User: The target is 2'-5' RNA ligase from Neptunitalea.
Target sequence: MNIHKYSIAIIPDDSTVKHVRALKLRLSDCIGWYHSKNSMAHFTIGEFEGNSNSLQHIHEQIISVCNVLKSFQIHLAEIKSFDKTGTLYIAPNSTSKDHIINVMRLFHQKLSLQGDVVNPHLTIGRRLHPEHIEKGKKVLKFHPTSFDCNAIYLRKYNPLIKQYDVVHTYYLK
Starting binder, a 69-residue minibinder: DALFDFYVRQFEDLLNRDPELAREFLRQFAAEYLAYVREHPGSAIGRFMLRLIRRMADLASGDDDDDDF

The predicted pose of the binder on its target:
């Protein structure tokens, strides 16, 4: 029985994905390759491990949380950093942050997920040297924008290609 | 190995132009690899394909679910 890595995520609309990609490319023009340069934009709600025997139960748990959620708008406000881990990210505004934290808490309580529920973030890059974080803050021009969160995504890690694949979409009301 | 380097460069070029298309190509190539080695275990072609996949996966690595903080 194989154990698989899963992620529950919010994925922004195509326009926002494209904008984040442009920021990632602009940064790589300045500093070269970096961790998460080529990742698709997302907010991680939480992670867990599972197998085929547990997947139907996990599916039912995700549905039950999504049934009490409504679609909502996420407002992306500014570029910030977690200096301890070298993470450069796009932060939601305070209202959207609180809403995402509530979503995270619901999933974490229902599914016993791993991960932090305090700092929802949309990663630009990880493990950046401090000088590269400062360079990114100077060269990246972020204009506040928003997107509708209409769905929650279940992603499964594919270790052969080292990326998460979306395996299920759960639409919110 | 000139052939290997050529394919890696082609993938790098695609990754810079259109990373979502590059990722989809890598998914398809990995699926073809798995099908091929099922029928041809231990083959030189299978080993070459795996070598390419590993390099391409490293280049395209979007593993970013680091939930530290």
């Amino acid at each position: 029985m194989n154990i698989h890595k899963y992620s529950i995520a919010i994925i922004p609309d195509d326009s926002t994905v494209k904008h984040v990609r442009a920021l990632k490319l602009r940064l790589s023009d300045c500093i070269g390759w970096y961790h998460s340069k080529n990742s698709m934009a997302h907010f991680t709600i939480g992670e867990f491990e599972g197998n085929s025997n547990s997947l139907q139960h996990i599916h039912e748990q995700i549905i039950s949380v999504c049934n009490v959620l409504k679609s909502f708008q996420i407002h992306l406000a500014e570029i910030k950093s977690f200096d301890k881990t070298g993470t450069l990210y796009i932060a939601p505004n305070s209202t959207s942050k609180d809403h995402i934290i509530n979503v995270m808490r619901l999933f974490h309580q229902k599914l016993s997920l791993q991960g932090d529920v305090v700092n929802p973030h949309l990663t630009i890059g990880r493990r950046l040297h401090p000088e590269h974080i400062e360079k990114g803050k100077k060269v990246l021009k972020f204009h506040p924008t928003s997107f509708d969160c209409n769905a929650i995504y279940l992603r499964k890690y594919n270790p052969l290609i080292k990326q998460y694949d979306v395996v299920h979409t759960y639409y919110l009301k | 190995d000139a052939l290997f380097d050529f394919y890696v460069r082609q993938f790098e070029d695609l990754l810079n132009r259109d990373p979502e298309l590059a990722r989809e190509f890598l998914r398809q190539f990995a699926a073809e690899y798995l099908a091929y080695v099922r029928e041809h275990p231990g083959s030189a072609i299978g080993r070459f394909m795996l070598r390419l996949i590993r390099r391409m996966a490293d280049l395209a690595s979007g593993d970013d679910d680091d939930d530290d903080f």
Structures and outcomes here are computed, not measured: every binding label is a prediction that rests on a modeled score of the interface. Trial 1 makes two mutations in the binder's second helix, E20->P and L26->F. Which direction does predicted binding move?

Model: Steeply downward, by prediction. In the starting design, E20 only grazes the target's M40, while L26 rests against the target's I161. With both mutations in place, the model no longer settles on a pose it can trust, so there are no new contacts to read. Phenylalanine is bulkier than leucine and may fit poorly beside I161, but the two mutations came together and neither can be blamed alone. Neither is kept.

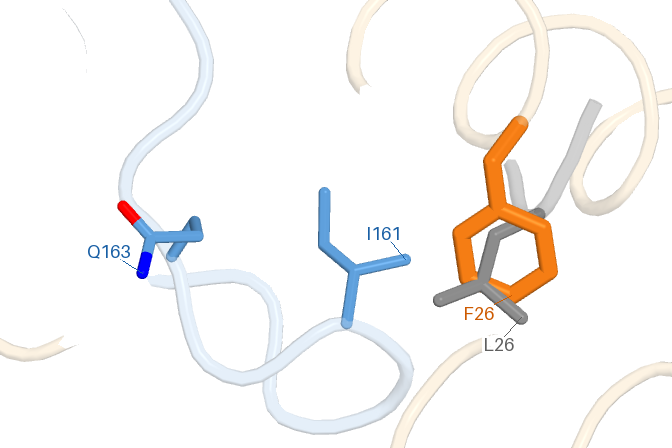
Close-up of L26->F, with the old side chain gray, the new one orange and the target's I161 and Q163 blue. In every panel, a dashed line is a polar contact in that particular model; the text follows the consensus of the predictions, so the two can differ.

User: Trial 2 changes one residue near the end of the binder's third helix: S61->N. Is it predicted to improve, impair or maintain binding?

Model: The prediction is an improvement, by a plain margin. S61 makes only slight contact with the target's S36 and K162. N61 lies against the target's W33, and nearby the backbone of the binder's D63 gains a hydrogen bond with the backbone of K162. A likely reason is size: asparagine is larger than serine yet still polar, so it can touch more of this surface. N61 joins the running best.

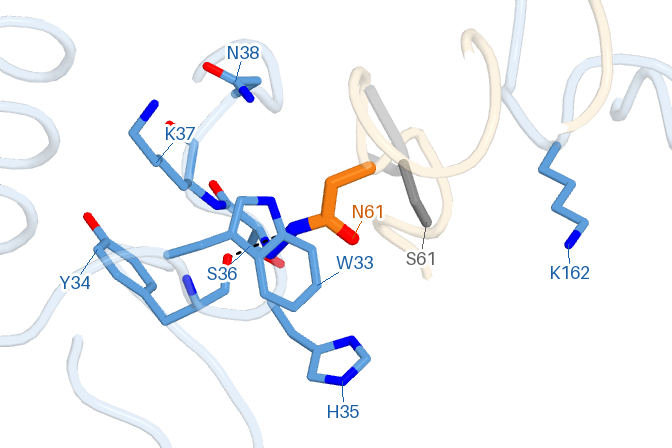
Close-up of S61->N beside the target's W33, Y34, H35, S36, K37, N38 and K162.

User: Trial 3 moves into the loop after the third helix, with D63->P and D65->S. Is predicted binding better after these, or not?

Model: Better, yes, and the predicted gain is large. Before, the backbones of D63 and D65 both hydrogen-bond to the target's R126, D63's backbone also bonds with K162, and D65 sits close to the target's E47, another acid. Afterwards P63 keeps a backbone hydrogen bond to K162, and S65 hydrogen-bonds to R126.

The binder also shifts. N61 now hydrogen-bonds to the backbone of the target's I161 and touches K162, and E20 reaches V17. In exchange, R27 loses its salt bridge with the target's D165. Removing a negative charge from beside E47 may help, though the two mutations share the credit. Both are carried forward.

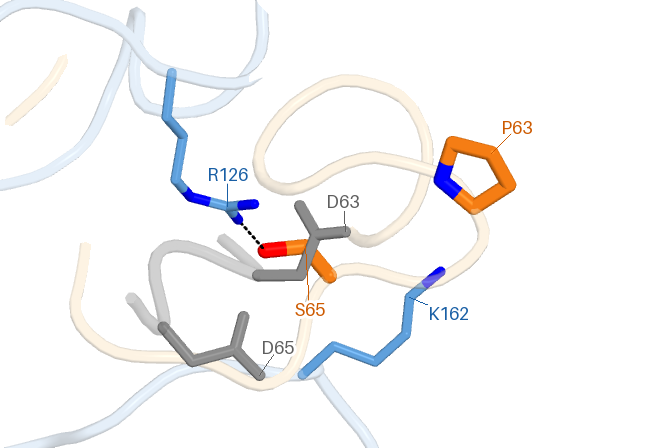
Close-up of D63->P and D65->S, the old binder laid onto the new pose, with the target's R126 and K162.

User: Trial 4 pairs P19->V, at the start of the second helix, with S65->G in the loop. Could they boost the binder's predicted affinity for the target?

Model: Yes, a boost is predicted, by a plain margin. P19 touches the target's R21 and N38, and V19 touches the same two. S65 gives up its hydrogen bond to R126, leaving G65 with only faint contact near Y157 and K162. So the mutated sites themselves don't explain the gain.

It may come from elsewhere: R23's side chain now hydrogen-bonds to the backbone of the target's N38, and D68 picks up hydrogen bonds to S7 and T44. These outweigh, it seems, the loss of a salt bridge between the binder's D18 and the target's R21. V19 and G65 both enter the running best.

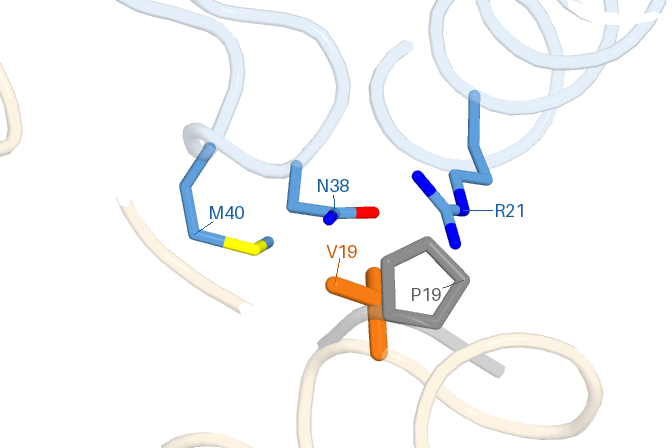
Close-up of P19->V with the target's R21, N38 and M40.

User: Trial 5 combines A57->V in the third helix with D64->S in the loop. Any predicted binding benefit?

Model: None is predicted; the pair is a heavy liability. A57 sits against the target's I161, and V57 touches both I161 and K162, so that site loses nothing obvious. D64 has a salt bridge with the target's R127, which S64 replaces with a hydrogen bond. Serine carries no charge, so its hold on R127 is probably weaker.

Around them, K162 loses its salt bridge with the binder's D58 and its contacts with N61 and G62. R27 regains D165, which evidently isn't enough. The blame can't be divided between the two, and the running best stays as it was.

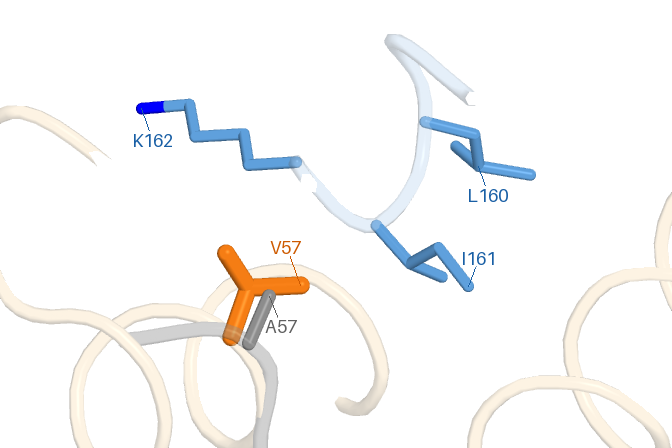
Close-up of A57->V with the target's L160, I161 and K162.

User: Trial 6 tries V19->P in the second helix and N61->G at the end of the third. Is predicted binding gained or reduced?

Model: Reduced, and sharply, according to the prediction. P19 keeps the target's R21 but loses N38. N61 had hydrogen bonds to the backbone of I161 and to Q163, plus contact with K162; G61 merely skims Q163. Glycine has no side chain with which to make those bonds, a plausible reason for much of the drop, though V19->P may contribute. R27 regains its salt bridge with D165, without rescuing the design. Both mutations are dropped.

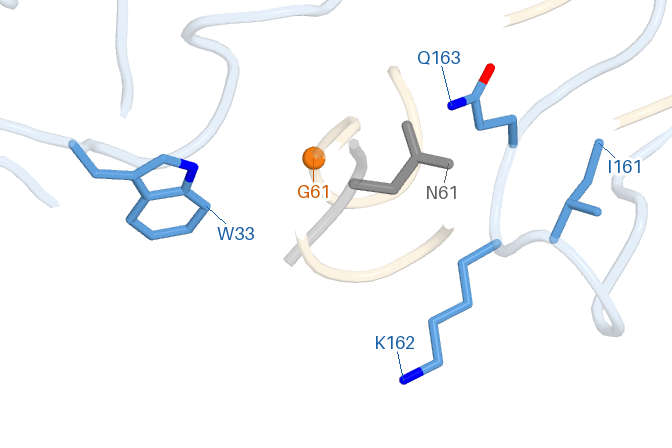
Close-up of N61->G with the target's W33, I161, K162 and Q163.

User: Trial 7 takes L26->K in the second helix and F69->L at the very end of the chain. Which direction does predicted binding move?

Model: Nowhere; it is predicted to stay flat. L26 leans on the target's I161, and K26 still does, while adding a hydrogen bond to Q163. The backbone of residue 69 swaps a hydrogen bond to the target's T123 for one to H121. Elsewhere R27 regains D165, but N61 loses its hydrogen bond to Q163 and D68 loses its own to S7. The gains and losses may simply offset each other. With no improvement, L26 and F69 stay.

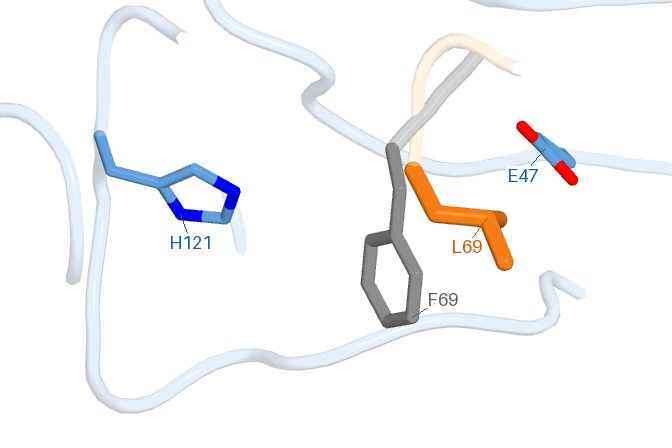
Close-up of F69->L with the target's E47 and H121.

User: Trial 8 makes V19->I in the second helix and A57->N in the third. Is the pair predicted to improve, impair or maintain binding?

Model: The prediction is impaired binding, by a wide margin. In the running best, V19 touches the target's R21 and N38, and A57 rests on I161. With I19 and N57 the model finds no pose it can rely on, so the contacts can't say what fails. Both new side chains are larger, and asparagine puts a polar group where alanine met greasy I161; either could matter. Neither is carried forward.

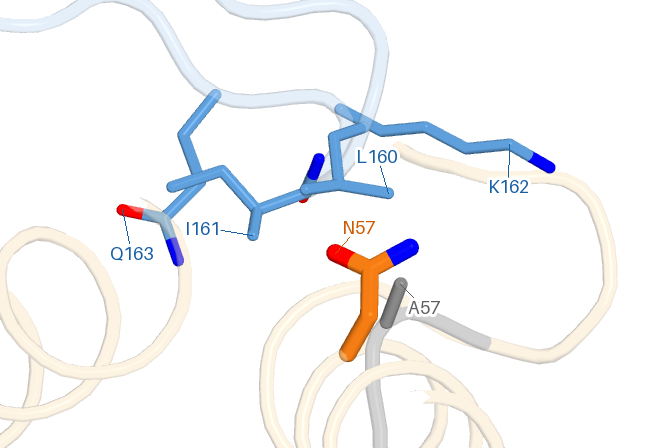
Close-up of A57->N with the target's L160, I161, K162 and Q163.

User: Trial 9 is a single mutation in the middle of the second helix, A30->G. Is predicted binding better after it, or not?

Model: Not better; it's much worse, as modelled. A30 sits against the target's L160, while G30 has no lasting contact with the target. The binder shifts, and hydrogen bonds disappear at a distance: R23's backbone to Q163, G62's backbone to K162, and D68 to S7. Losing alanine's small nonpolar side chain beside L160 is the likely start of the trouble. A30 stays.

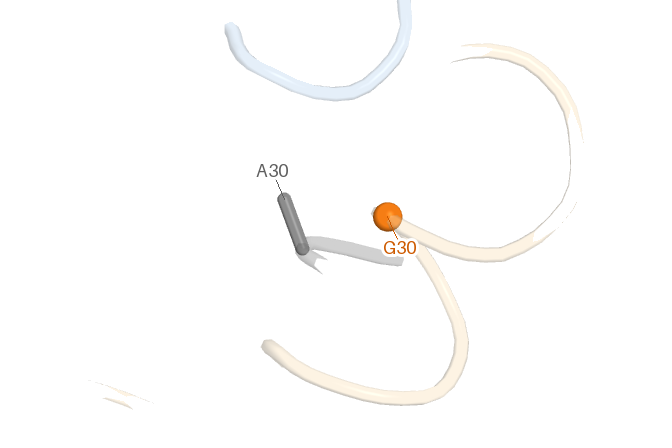
Close-up of A30->G, the old binder laid onto the new pose, with no target residue near enough to be drawn.

User: Trial 10 puts acids at two loop positions, P63->D and G65->D. Could this boost the binder's predicted affinity?

Model: No, a reduction is predicted, by a plain margin. P63's backbone hydrogen bond to the target's K162 is gone, and D63 has only weak contact there. D65 looks busy: a salt bridge with the target's R155 and hydrogen bonds to H42 and T44, but again close to E47, where like charges repel.

The binder shifts too. N61 loses the backbone of I161, and the backbones of R23 and A60 lose Q163 and N38. Those losses may outweigh D65's new contacts. The running best keeps P63 and G65.

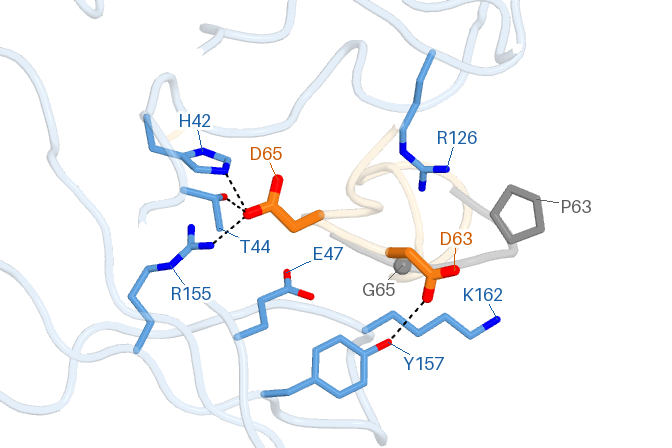
Close-up of P63->D and G65->D, the old binder laid onto the new pose, with the target's H42, T44, E47, R126, R155, Y157 and K162.

User: Trial 11 makes P63->D alone. Any predicted binding benefit from it?

Model: None; it's a liability, with a plain predicted loss. As in the paired trial, D63 gives up the backbone hydrogen bond to K162 and only brushes the target, the binder shifts, and N61, R23 and A60 lose the same hydrogen bonds. R27 recovers its salt bridge with D165, and N16 gains a hydrogen bond to K37, yet the predicted binding still falls. So this mutation is computed to be harmful by itself: a negative charge near K162 doesn't seem to replace what proline provides. P63 stays.

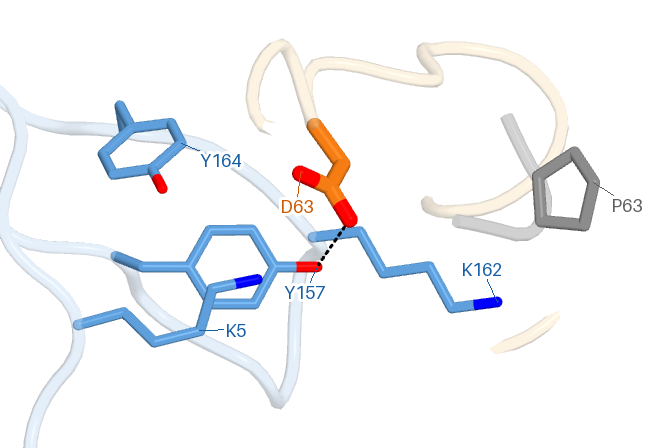
Close-up of P63->D, the old binder laid onto the new pose, with the target's K5, Y157, K162 and Y164.

User: Trial 12 makes two swaps in the third helix, D58->E and L59->V. Is predicted binding gained or reduced?

Model: Neither; it's predicted to be about unchanged. D58 has a salt bridge with the target's K162, and E58, despite the same charge, holds nothing steadily. L59 has slight contact with W33 and N38, while V59's backbone hydrogen-bonds to W33. Further off, D66 gains contact with S39, and the backbones of R23 and G62 lose their bonds to Q163 and K162. These changes may cancel out. The running best keeps D58 and L59.

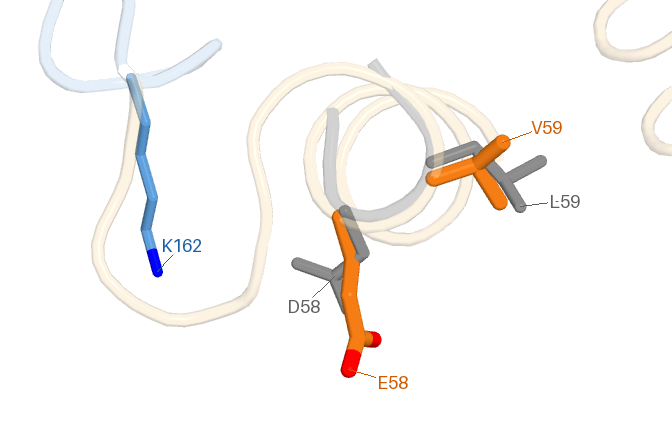
Close-up of D58->E and L59->V with the target's K162.

User: Trial 13 returns to the loop with P63->G. Which direction does predicted binding move?

Model: Downward, by a plain predicted margin. G63 loses the backbone hydrogen bond to K162, just as D63 did. The neighbouring backbones of G62 and A60, and that of R23, also let go of the target, at K162, N38 and Q163. New hydrogen bonds from N16 to K37 and from L59's backbone to W33 don't make up for it. Proline is stiffer than either replacement, so a firm loop may be what keeps these contacts in place. P63 remains.

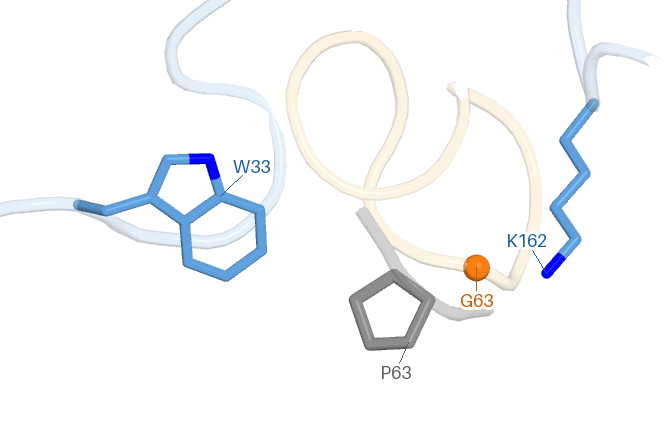
Close-up of P63->G with the target's W33 and K162.

User: Trial 14 pairs L15->F, in the first helix, with G65->D in the loop. Is it predicted to improve, impair or maintain binding?

Model: The prediction is severely impaired binding. L15 only skims the target's R21 and N38, and F15 presses more firmly on N38. But V19 then loses N38, perhaps because the larger ring crowds it out. D65 finds no more than light contact with R126, and the backbones of G62 and D66 lose their hydrogen bonds with K162. The trial can't separate the two mutations, and both are discarded.

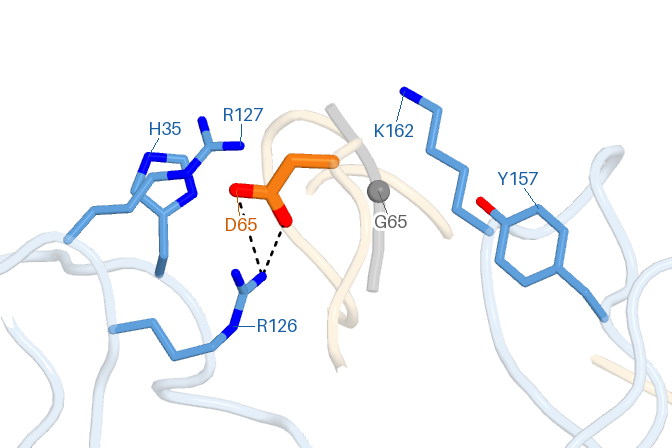
Close-up of G65->D with the target's H35, R126, R127, Y157 and K162.

User: Trial 15 makes A30->F in the second helix and A60->T in the third. Is predicted binding better afterwards, or not?

Model: Not; it's far worse in the prediction. F30 touches more of the target than A30 did, reaching N158 and I161 as well as L160. But Y33, L34 and I53 all lose their contact with L160, which suggests that the bulky ring takes space they were sharing. T60 keeps A60's backbone hydrogen bond to N38, so its part is unclear. Both alanines stay.

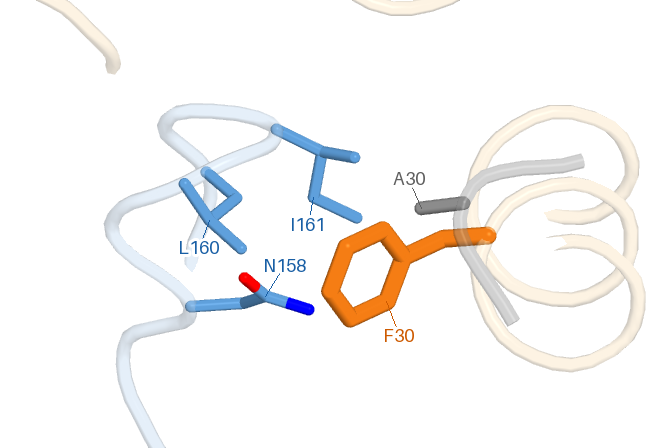
Close-up of A30->F with the target's N158, L160 and I161.

User: Trial 16 makes R23->E and L34->M, both in the second helix. Could they boost the binder's predicted affinity?

Model: No, a reduction is predicted, and a large one. R23's side chain hydrogen-bonds to the backbone of the target's N38 and lies along M40 and Q163, while its backbone bonds to Q163. E23 is left with faint contact at N38 and Q163. M34 still sits on L160, as L34 did. Glutamate is shorter than arginine and oppositely charged, so it probably can't take over arginine's role, although L34->M isn't cleared. The running best is unchanged.

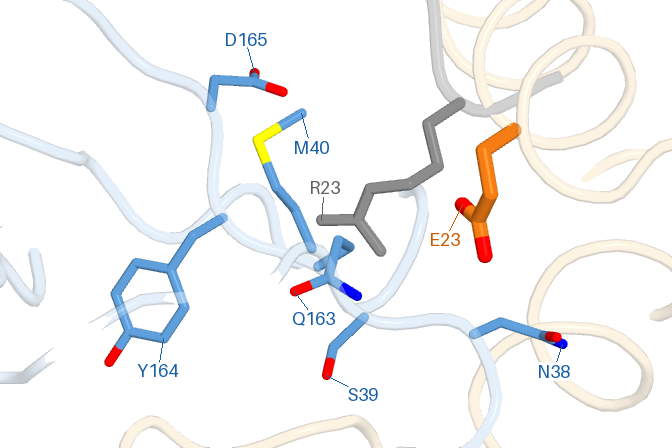
Close-up of R23->E with the target's N38, S39, M40, Q163, Y164 and D165.

User: Trial 17 makes E20->D in the second helix and R54->H in the third. Any predicted binding benefit?

Model: Yes, a plain predicted benefit. E20 touches the target's M40, whereas D20 forms a salt bridge with the target's R21. R54 has no steady contact, and H54 just grazes L160. One cost appears: the binder's R23 now sits near R21, positive beside positive. The opposite charges of D20 and R21 offer the likeliest reason for the gain, but a share for H54 can't be excluded. Both mutations are carried forward.

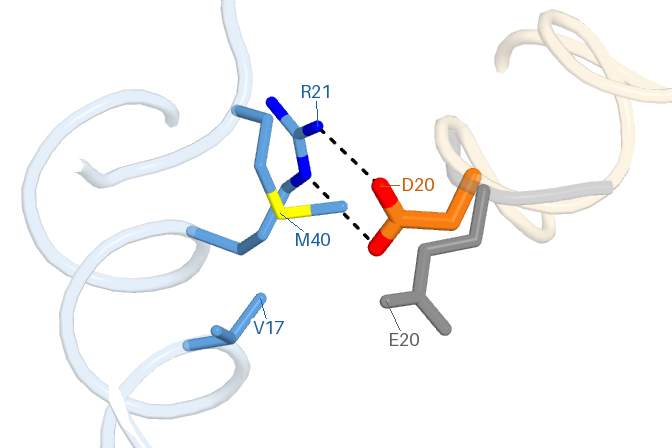
Close-up of E20->D with the target's V17, R21 and M40.

User: Trial 18 changes the first loop residue after the third helix, G62->D. Is predicted binding gained or reduced?

Model: Reduced, by a large predicted margin. G62's backbone hydrogen-bonds to the target's K162. D62 instead forms a salt bridge with R126, and the binder shifts. L15 and N16 gain contacts with R21, N38 and K37, but D20 loses its salt bridge with R21, and R23's backbone loses Q163. The new charge pair seems to cost more than it brings. G62 stays.

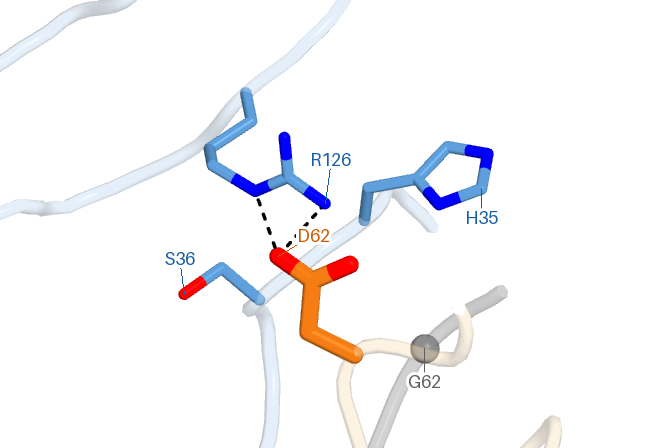
Close-up of G62->D, the old binder laid onto the new pose, with the target's H35, S36 and R126.

User: Which design is the overall best, then?

Model: The one reached in trial 17, predicted to bind far better than the start. It carries P19->V, E20->D, R54->H, S61->N, D63->P and, at position 65, aspartate changed to glycine by way of serine.
Final design: DALFDFYVRQFEDLLNRDVDLAREFLRQFAAEYLAYVREHPGSAIGRFMLRLIHRMADLANGPDGDDDF

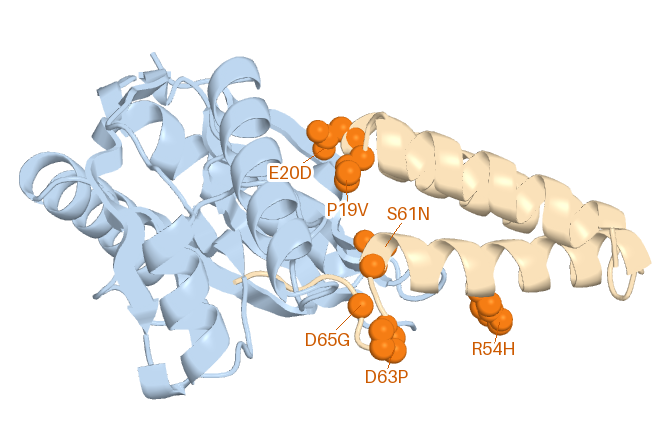
The whole final complex, target pale blue and binder pale orange, with the side chains that differ from the start as orange spheres.

User: What does this target want from a binder?

Model: The predictions favor three things.

First, a snug nonpolar face against the target's L160 and I161, supplied by L26, A30, Y33, L34, I53 and A57. Position 30 wants alanine: glycine alone is predicted to be much worse, and so is phenylalanine, tested with A60->T. Position 26 tolerates lysine, at least alongside F69->L. Larger residues at 57 fared badly, but always with a partner mutation.

Second, polar and charged side chains around that face. N61 is predicted to suit this surface better than serine does, through I161, K162 and Q163. R23 serves N38 and Q163, and D20 pairs with R21, though these two were tested only in company. The D58 salt bridge with K162 looks dispensable, since predicted binding held level when D58->E and L59->V removed it.

Third, a well-shaped loop. P63 is predicted to beat both aspartate and glycine, and G62 should not become aspartate. Beyond them, D64, D66, D67 and D68 meet the target's basic R127, K162, R126 and R155. Acid is not welcome everywhere, however: D65 sat near E47 in the start, and restoring it fared worse in both trials that included it, each time with another mutation.

The main things to avoid, on these predictions, are bulk or a bare glycine at position 30, extra acids at 62 and 63, and any new contact that costs the binder its existing fit.